# Editing a nanobody against an HTH cro/C1-type protein

The surface that the nanobody came to cover was made of helices and short connecting loops, with hydrophobic side chains lying among charged ones. It belonged to an HTH cro/C1-type domain-containing protein from Bacillota.

Target sequence: MEIDYKAIGQRIKIARIKKGITQEAIADIIDITPSHMSNVETGKTKVSLPTLIQIANALAVSVDVLLCDNVTSSKVIFENEAKEIFDDCDDYEIRTLVDLMKSAKEIMRKDRDRRNQFRN

Starting nanobody: QVQLQESGGGLVQAGGSLRLSCAASGSISSPDNMGWYRQAPGKQRELVAAITSSGTLLYANSVKGRFTISRDNAANTVYLQMNSLKPEDTAVYYCNVAYIGRLIFGDDYWGQGTQVTVSS

All structures and binding effects here were predicted by a model, and experiments might show something different. Each mutant was made from the best design so far, called the baseline, and compared with it. Residues were numbered sequentially along each chain, without an antibody numbering scheme.

## L58F and I100D

With L58F in CDR2 and I100D in CDR3, the nanobody was predicted to bind worse than the starting design. One edit enlarged a hydrophobic side chain, and the other replaced one with a negative charge. The model placed neither design reliably on the target, so contacts could not explain the result.

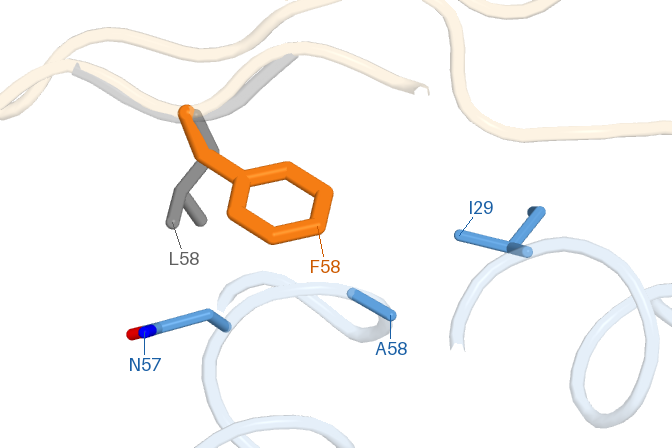
L58F near target I29, N57 and A58, with the old binder laid onto the new pose, the old side chain gray, the new one orange and target residues blue. In every panel, a dashed line is a polar contact in that particular model; the text counts only contacts that most of the models share.

## I100W and F105L

The CDR3 edits I100W and F105L made binding less likely, by the model. The loop gained a bulky ring at one position and lost a ring at another. The pose was again uncertain, leaving no structural explanation, and both edits were dropped.

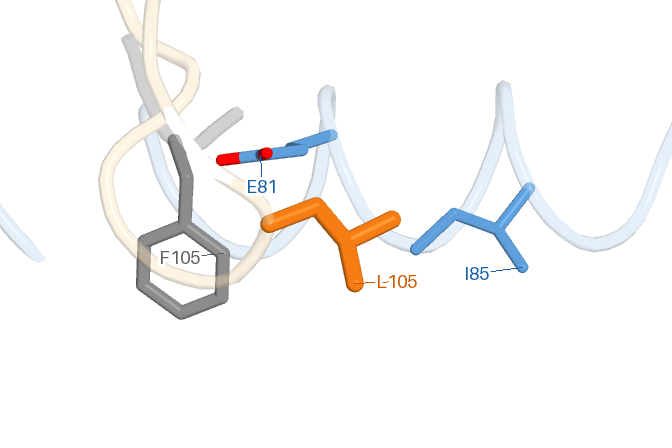
F105L near target E81 and I85, with the old binder laid onto the new pose.

## N33F

N33F, in CDR1, left predicted binding about the same. Exchanging a small polar amide for a hydrophobic ring did not settle the nanobody on the target, and the starting design remained the baseline.

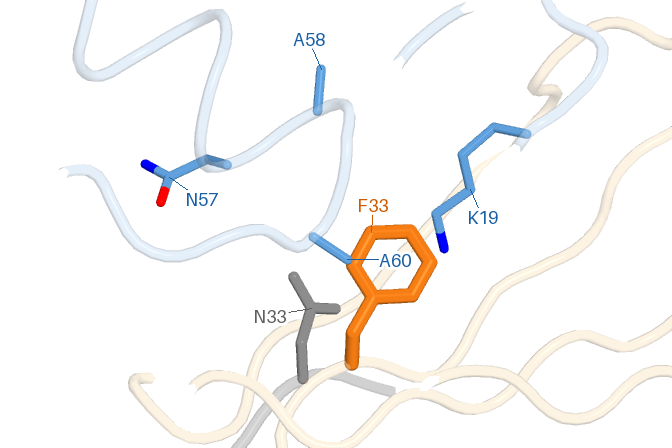
N33F with target K19, N57, A58 and A60.

## N33Y, I100F and G101R

A mutant combining N33Y in CDR1 with I100F and G101R in CDR3 was predicted to bind better. A credible pose now emerged. Binder Y33 rested against target A60, binder F100 lay across the target loop of A60, V61 and S62, and binder R101 formed a salt bridge with target E84.

The rings plausibly covered small, exposed target residues, while arginine supplied a charge that glycine lacked. No edit could be credited alone, and all three entered the baseline.

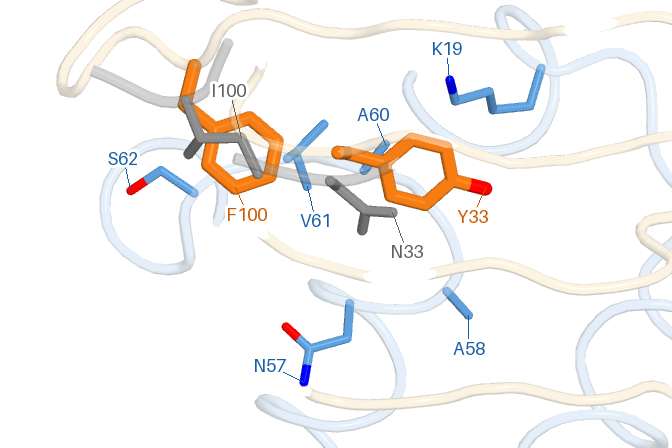
I100F and N33Y with target K19, N57, A58, A60, V61 and S62.

## F100T

Predicted binding worsened with F100T in CDR3. Threonine still touched target A60 and V61 but no longer reached S62. The pose also shifted: binder R102 lost its backbone hydrogen bond to target E81, and binder L103 came away from target I77 and F78. The larger side chain may therefore have helped position the neighboring stretch of CDR3. F100 stayed.

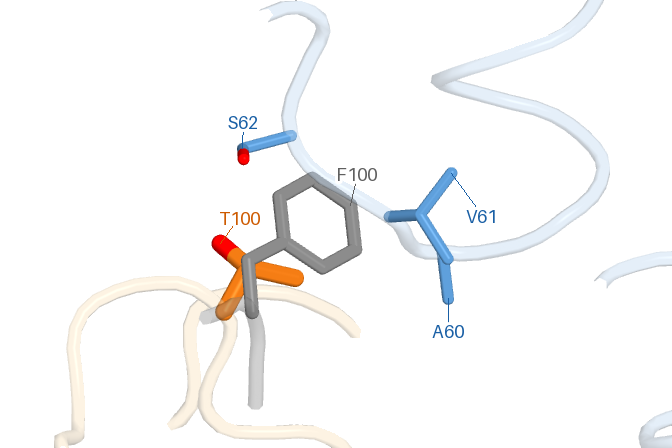
F100T beside target A60, V61 and S62.

## S30T, Y33E and F105D

Together, S30T and Y33E in CDR1 and F105D in CDR3 gave a mutant predicted to bind far worse. In the baseline, binder S30 had made no lasting contact and binder Y33 had touched target A60. Binder F105 had nestled among target R11, I14, A15, K18, V61 and V65.

The mutant had no reliable pose. Carboxylates are costly to take out of water, so placing them against largely nonpolar surfaces was a likely cause, although the edits were not separated. None was kept.

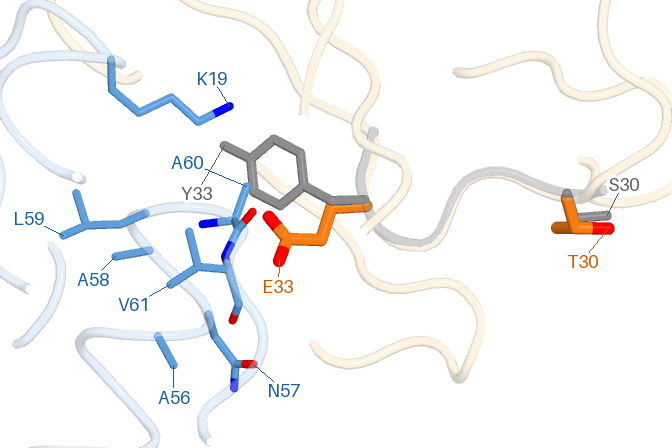
Y33E and S30T, laid onto the earlier design's pose, with target residues including K19, A58 and A60.

## Y33I

By the model, the CDR1 mutant Y33I was less likely to bind. Tyrosine had leaned on target A60, whereas with isoleucine the pose became uncertain. Hydrophobicity alone seemed insufficient here, perhaps because a short, branched side chain could not cover the surface as a flat ring did. Y33 remained.

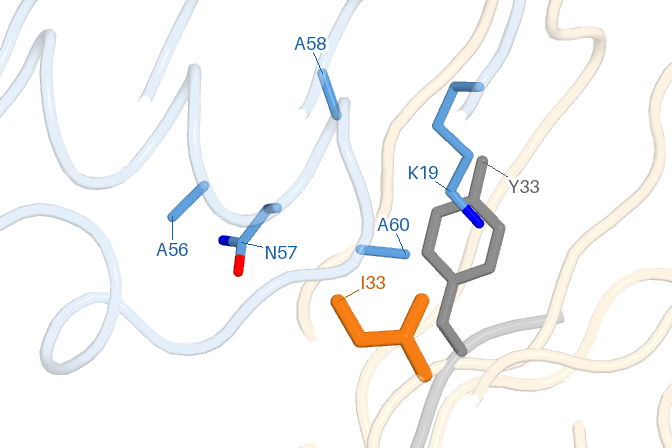
Y33I with target K19, A56, N57, A58 and A60.

## T56S, L58F and R101T

Predicted binding fell sharply when T56S and L58F in CDR2 were combined with R101T in CDR3. Binder T56 had only grazed target N57, but binder L58 had fitted against target I29, N57 and A58, and binder R101 had paired with target E84.

The model could no longer place the nanobody with confidence. Crowding at position 58 and loss of the positive charge at 101 could both have contributed. The baseline stood.

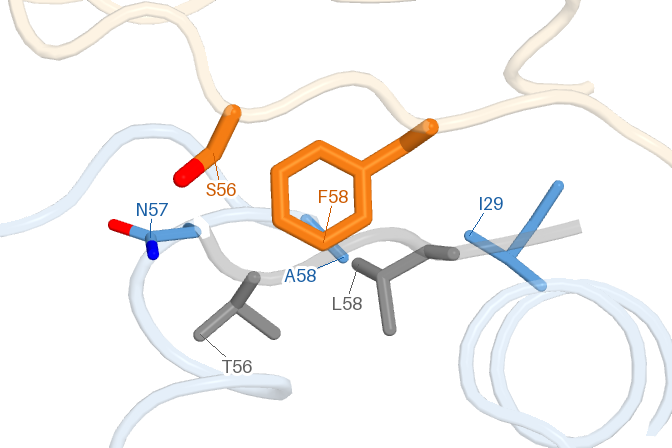
L58F and T56S near target I29, N57 and A58.

## N96H

N96H, at the base of CDR3, was predicted to bind far worse. Asparagine had formed a hydrogen bond with target K19, and the mutant lacked a dependable pose. Histidine can also accept a hydrogen bond, but its ring is larger and holds the acceptor elsewhere, which may have spoiled the fit to the lysine. The edit was discarded.

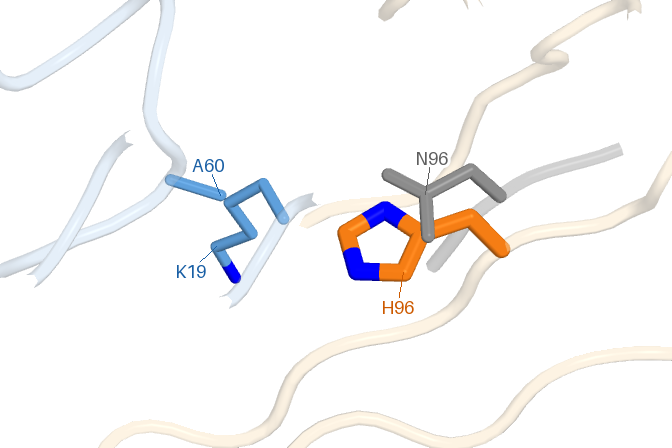
N96H with target K19 and A60.

## N96G

The model also judged N96G less likely to bind, though the drop was smaller than with histidine. Glycine had no side chain to offer target K19, and the pose was unresolved. Since removing bulk also hurt, the asparagine's hydrogen bond probably mattered in itself, although added backbone flexibility could have contributed. N96 was retained.

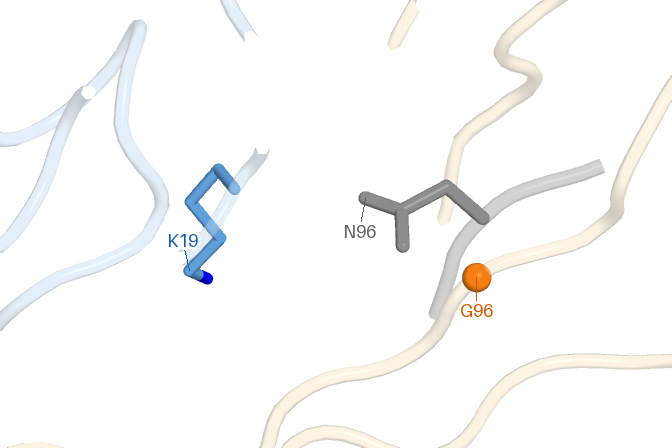
N96G beside target K19.

## L58F

On its own, L58F in CDR2 made predicted binding far worse. Leucine had sat against target I29, N57 and A58, but phenylalanine yielded no trustworthy pose. The site apparently had little room for a wider, rigid ring. This edit could have sufficed to explain the earlier loss with T56S and R101T, so their own effects remained unknown. Leucine stayed.

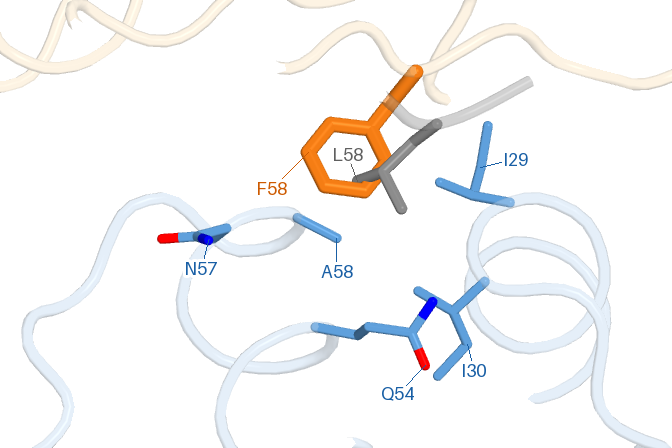
L58F with target I29, I30, Q54, N57 and A58.

## F100Y

F100Y in CDR3 made the nanobody more likely to bind, by the model. Tyrosine covered target A60, V61 and S62 just as phenylalanine had, so the contacts did not explain the gain. Its hydroxyl may have suited a partly exposed site, but no new hydrogen bond appeared. Y100 was carried forward.

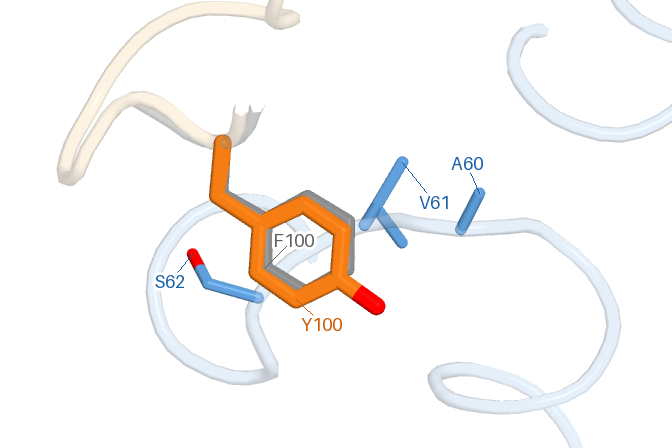
F100Y against target A60, V61 and S62.

## Y33F and R102N

Pairing Y33F in CDR1 with R102N in CDR3 led to far worse predicted binding. Binder F33 kept tyrosine's contact with target A60. Binder N102, however, only brushed target E84, and the backbone hydrogen bond that R102 had made to target E81 was gone.

A side-chain edit can break a backbone bond by changing how a loop sits. That made R102N the more visible suspect, though the missing hydroxyl at position 33 might also have mattered. Neither edit was adopted.

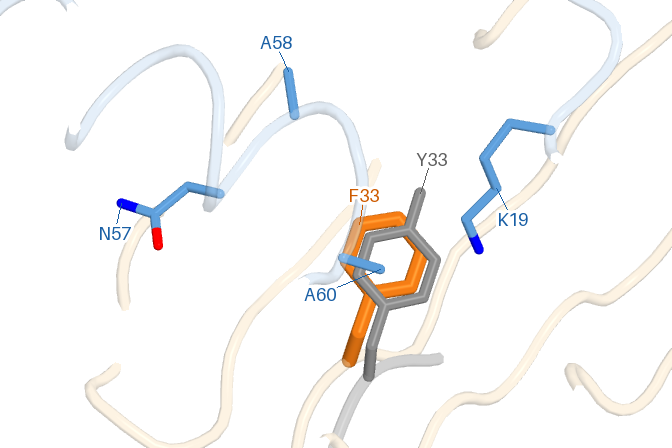
Y33F with target K19, N57, A58 and A60.

## T56E, Y100F and R102K

The mutant carrying T56E in CDR2 with Y100F and R102K in CDR3 was far less likely to bind, by the model. Before the edits, binder T56 had skimmed target N57, binder Y100 had covered target A60 through S62, and the backbone of binder R102 had bonded to target E81. Afterward, no pose was convincing.

Y100F undid an earlier predicted gain, T56E added a charge at the rim, and R102K kept a charge but lost arginine's broad guanidinium group. Their shares of the loss were unclear, and the baseline was unchanged.

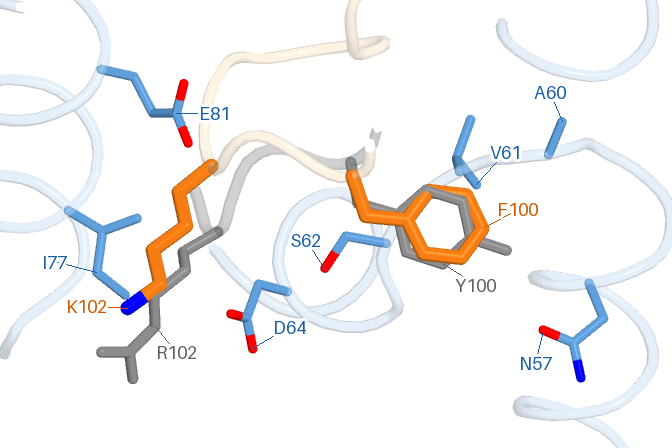
Y100F and R102K with target residues including A60, S62, D64 and E81.

## Y100M and L103F

With Y100M and L103F, both in CDR3, the nanobody was predicted to bind better. Methionine preserved the contacts with target A60, V61 and S62, showing that they did not require a ring. Binder L103 had touched target I77 and F78, whereas F103 lay against target D64, I77 and E81 and kept the backbone hydrogen bond to E81.

Contacts also appeared elsewhere. Binder Y33 formed a hydrogen bond to the backbone of target A58, the binder's framework Y37 met target K19, and the backbone of binder R102 bonded to target S62. The pair may have seated the whole nanobody more closely, though neither edit was tested alone. Both joined the baseline.

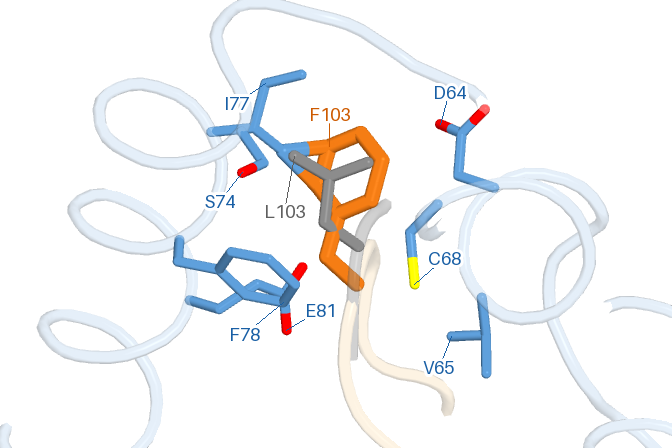
L103F with target residues including D64, I77, F78 and E81.

## L58K and R102Y

L58K in CDR2 and R102Y in CDR3 together made binding much less likely, by the model. Binder L58 had been touching target I29 and A58. In this baseline, binder R102 lay against target D64 and formed a salt bridge with it, while its backbone bonded to target S62, E81 and the backbone of V65.

The mutant could not be placed reliably. Lysine brought a charge to a nonpolar patch, and tyrosine removed the charge that had paired with target D64. Either could have been damaging, and both were dropped.

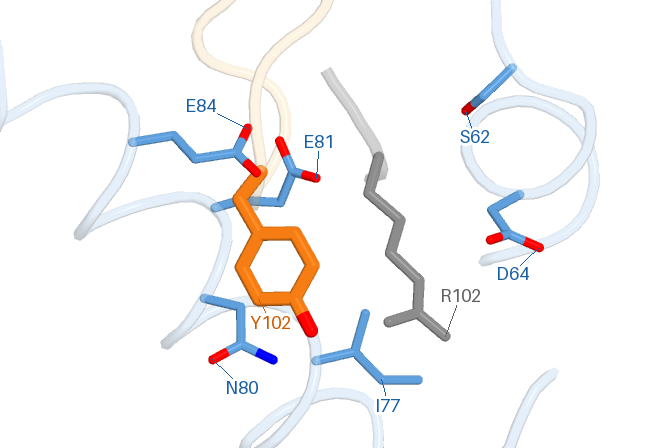
R102Y, laid onto the earlier design's pose, with target residues including S62, D64, E81 and E84.

## Y33F and F103G

Far worse binding was predicted for Y33F in CDR1 combined with F103G in CDR3. The first edit removed the hydroxyl available to bond with the backbone of target A58. The second removed the ring lying against target D64, I77 and E81, and probably loosened the loop. With no settled pose and no single-edit comparison, the effects could not be separated. Y33 and F103 stayed.

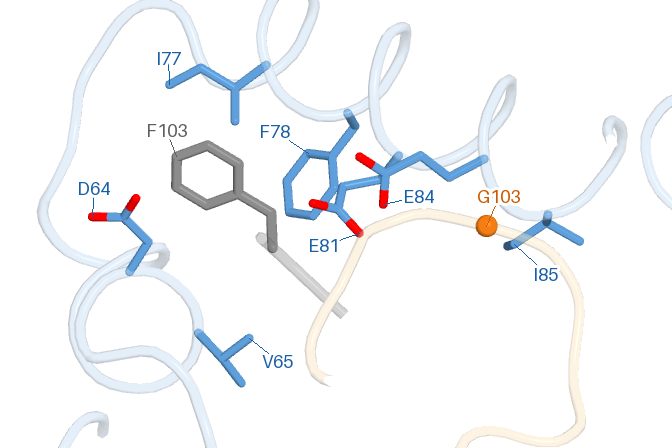
F103G, laid onto the earlier design's pose, with target residues including D64, I77, F78 and E81.

## N96W

The CDR3 mutant N96W was predicted to bind far worse. Tryptophan touched target A60 but gave up the hydrogen bond to target K19. Binder Y33 moved against target N57, switching its hydrogen bond from the backbone of A58 to that of N57. Binder Y37 lost target K19, and binder L58 lost target A58. The large ring seemed to gain its contact by displacing its neighbors, and it was not kept.

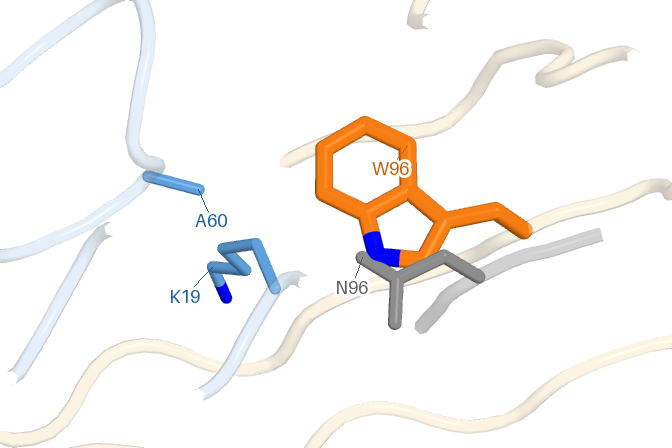
N96W with target K19 and A60.

## The design with N33Y, I100M, G101R and L103F

The best design overall carried N33Y, I100M, G101R and L103F relative to the start. It was predicted to bind far better than the starting nanobody, although confidence in its modelled interface was only moderate.

Final nanobody: QVQLQESGGGLVQAGGSLRLSCAASGSISSPDYMGWYRQAPGKQRELVAAITSSGTLLYANSVKGRFTISRDNAANTVYLQMNSLKPEDTAVYYCNVAYMRRFIFGDDYWGQGTQVTVSS

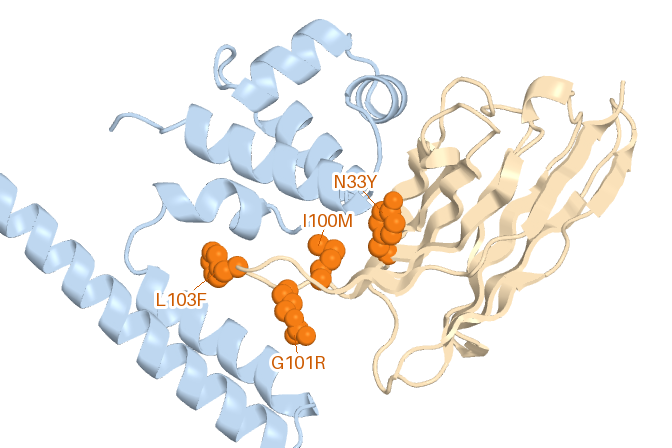
The whole final complex, with the target pale blue, the binder pale orange and the side chains that differ from the start as orange spheres.

## What the predictions favored

CDR3 carried much of the interface. At binder position 100, the predictions favored a sizable, uncharged side chain across target A60 through S62: tyrosine did better than phenylalanine, threonine did worse, and methionine served well alongside F103. The best design also held arginines at 101 and 102 near the target's acidic residues, although R101 ended up bonding to the backbone of target E84 in place of the earlier salt bridge. Binder F103 lay against target D64, I77 and E81, and binder F105 occupied the patch around target I14, A15, V61 and V65. Support for these arginines and phenylalanines came only from contacts and combined edits.

Single edits gave firmer guidance elsewhere. The model preferred asparagine at binder position 96 for target K19, leucine over phenylalanine at 58 for target I29 and A58, and tyrosine over isoleucine at 33 beside target A60. Unedited binder residues completed the interface: Y37, D108 and W110 surrounded target K19, Q44 met target T22, L47 met target I29, and N61 bonded to target D28 and D31.

The predictions argued against enlarging or removing the side chain at 96, adding a ring at 58, and using short, branched residues at 33 or 100. Less directly, they disfavored charges at 33, 58 and 105, replacement of R102, and loss of the ring at 103.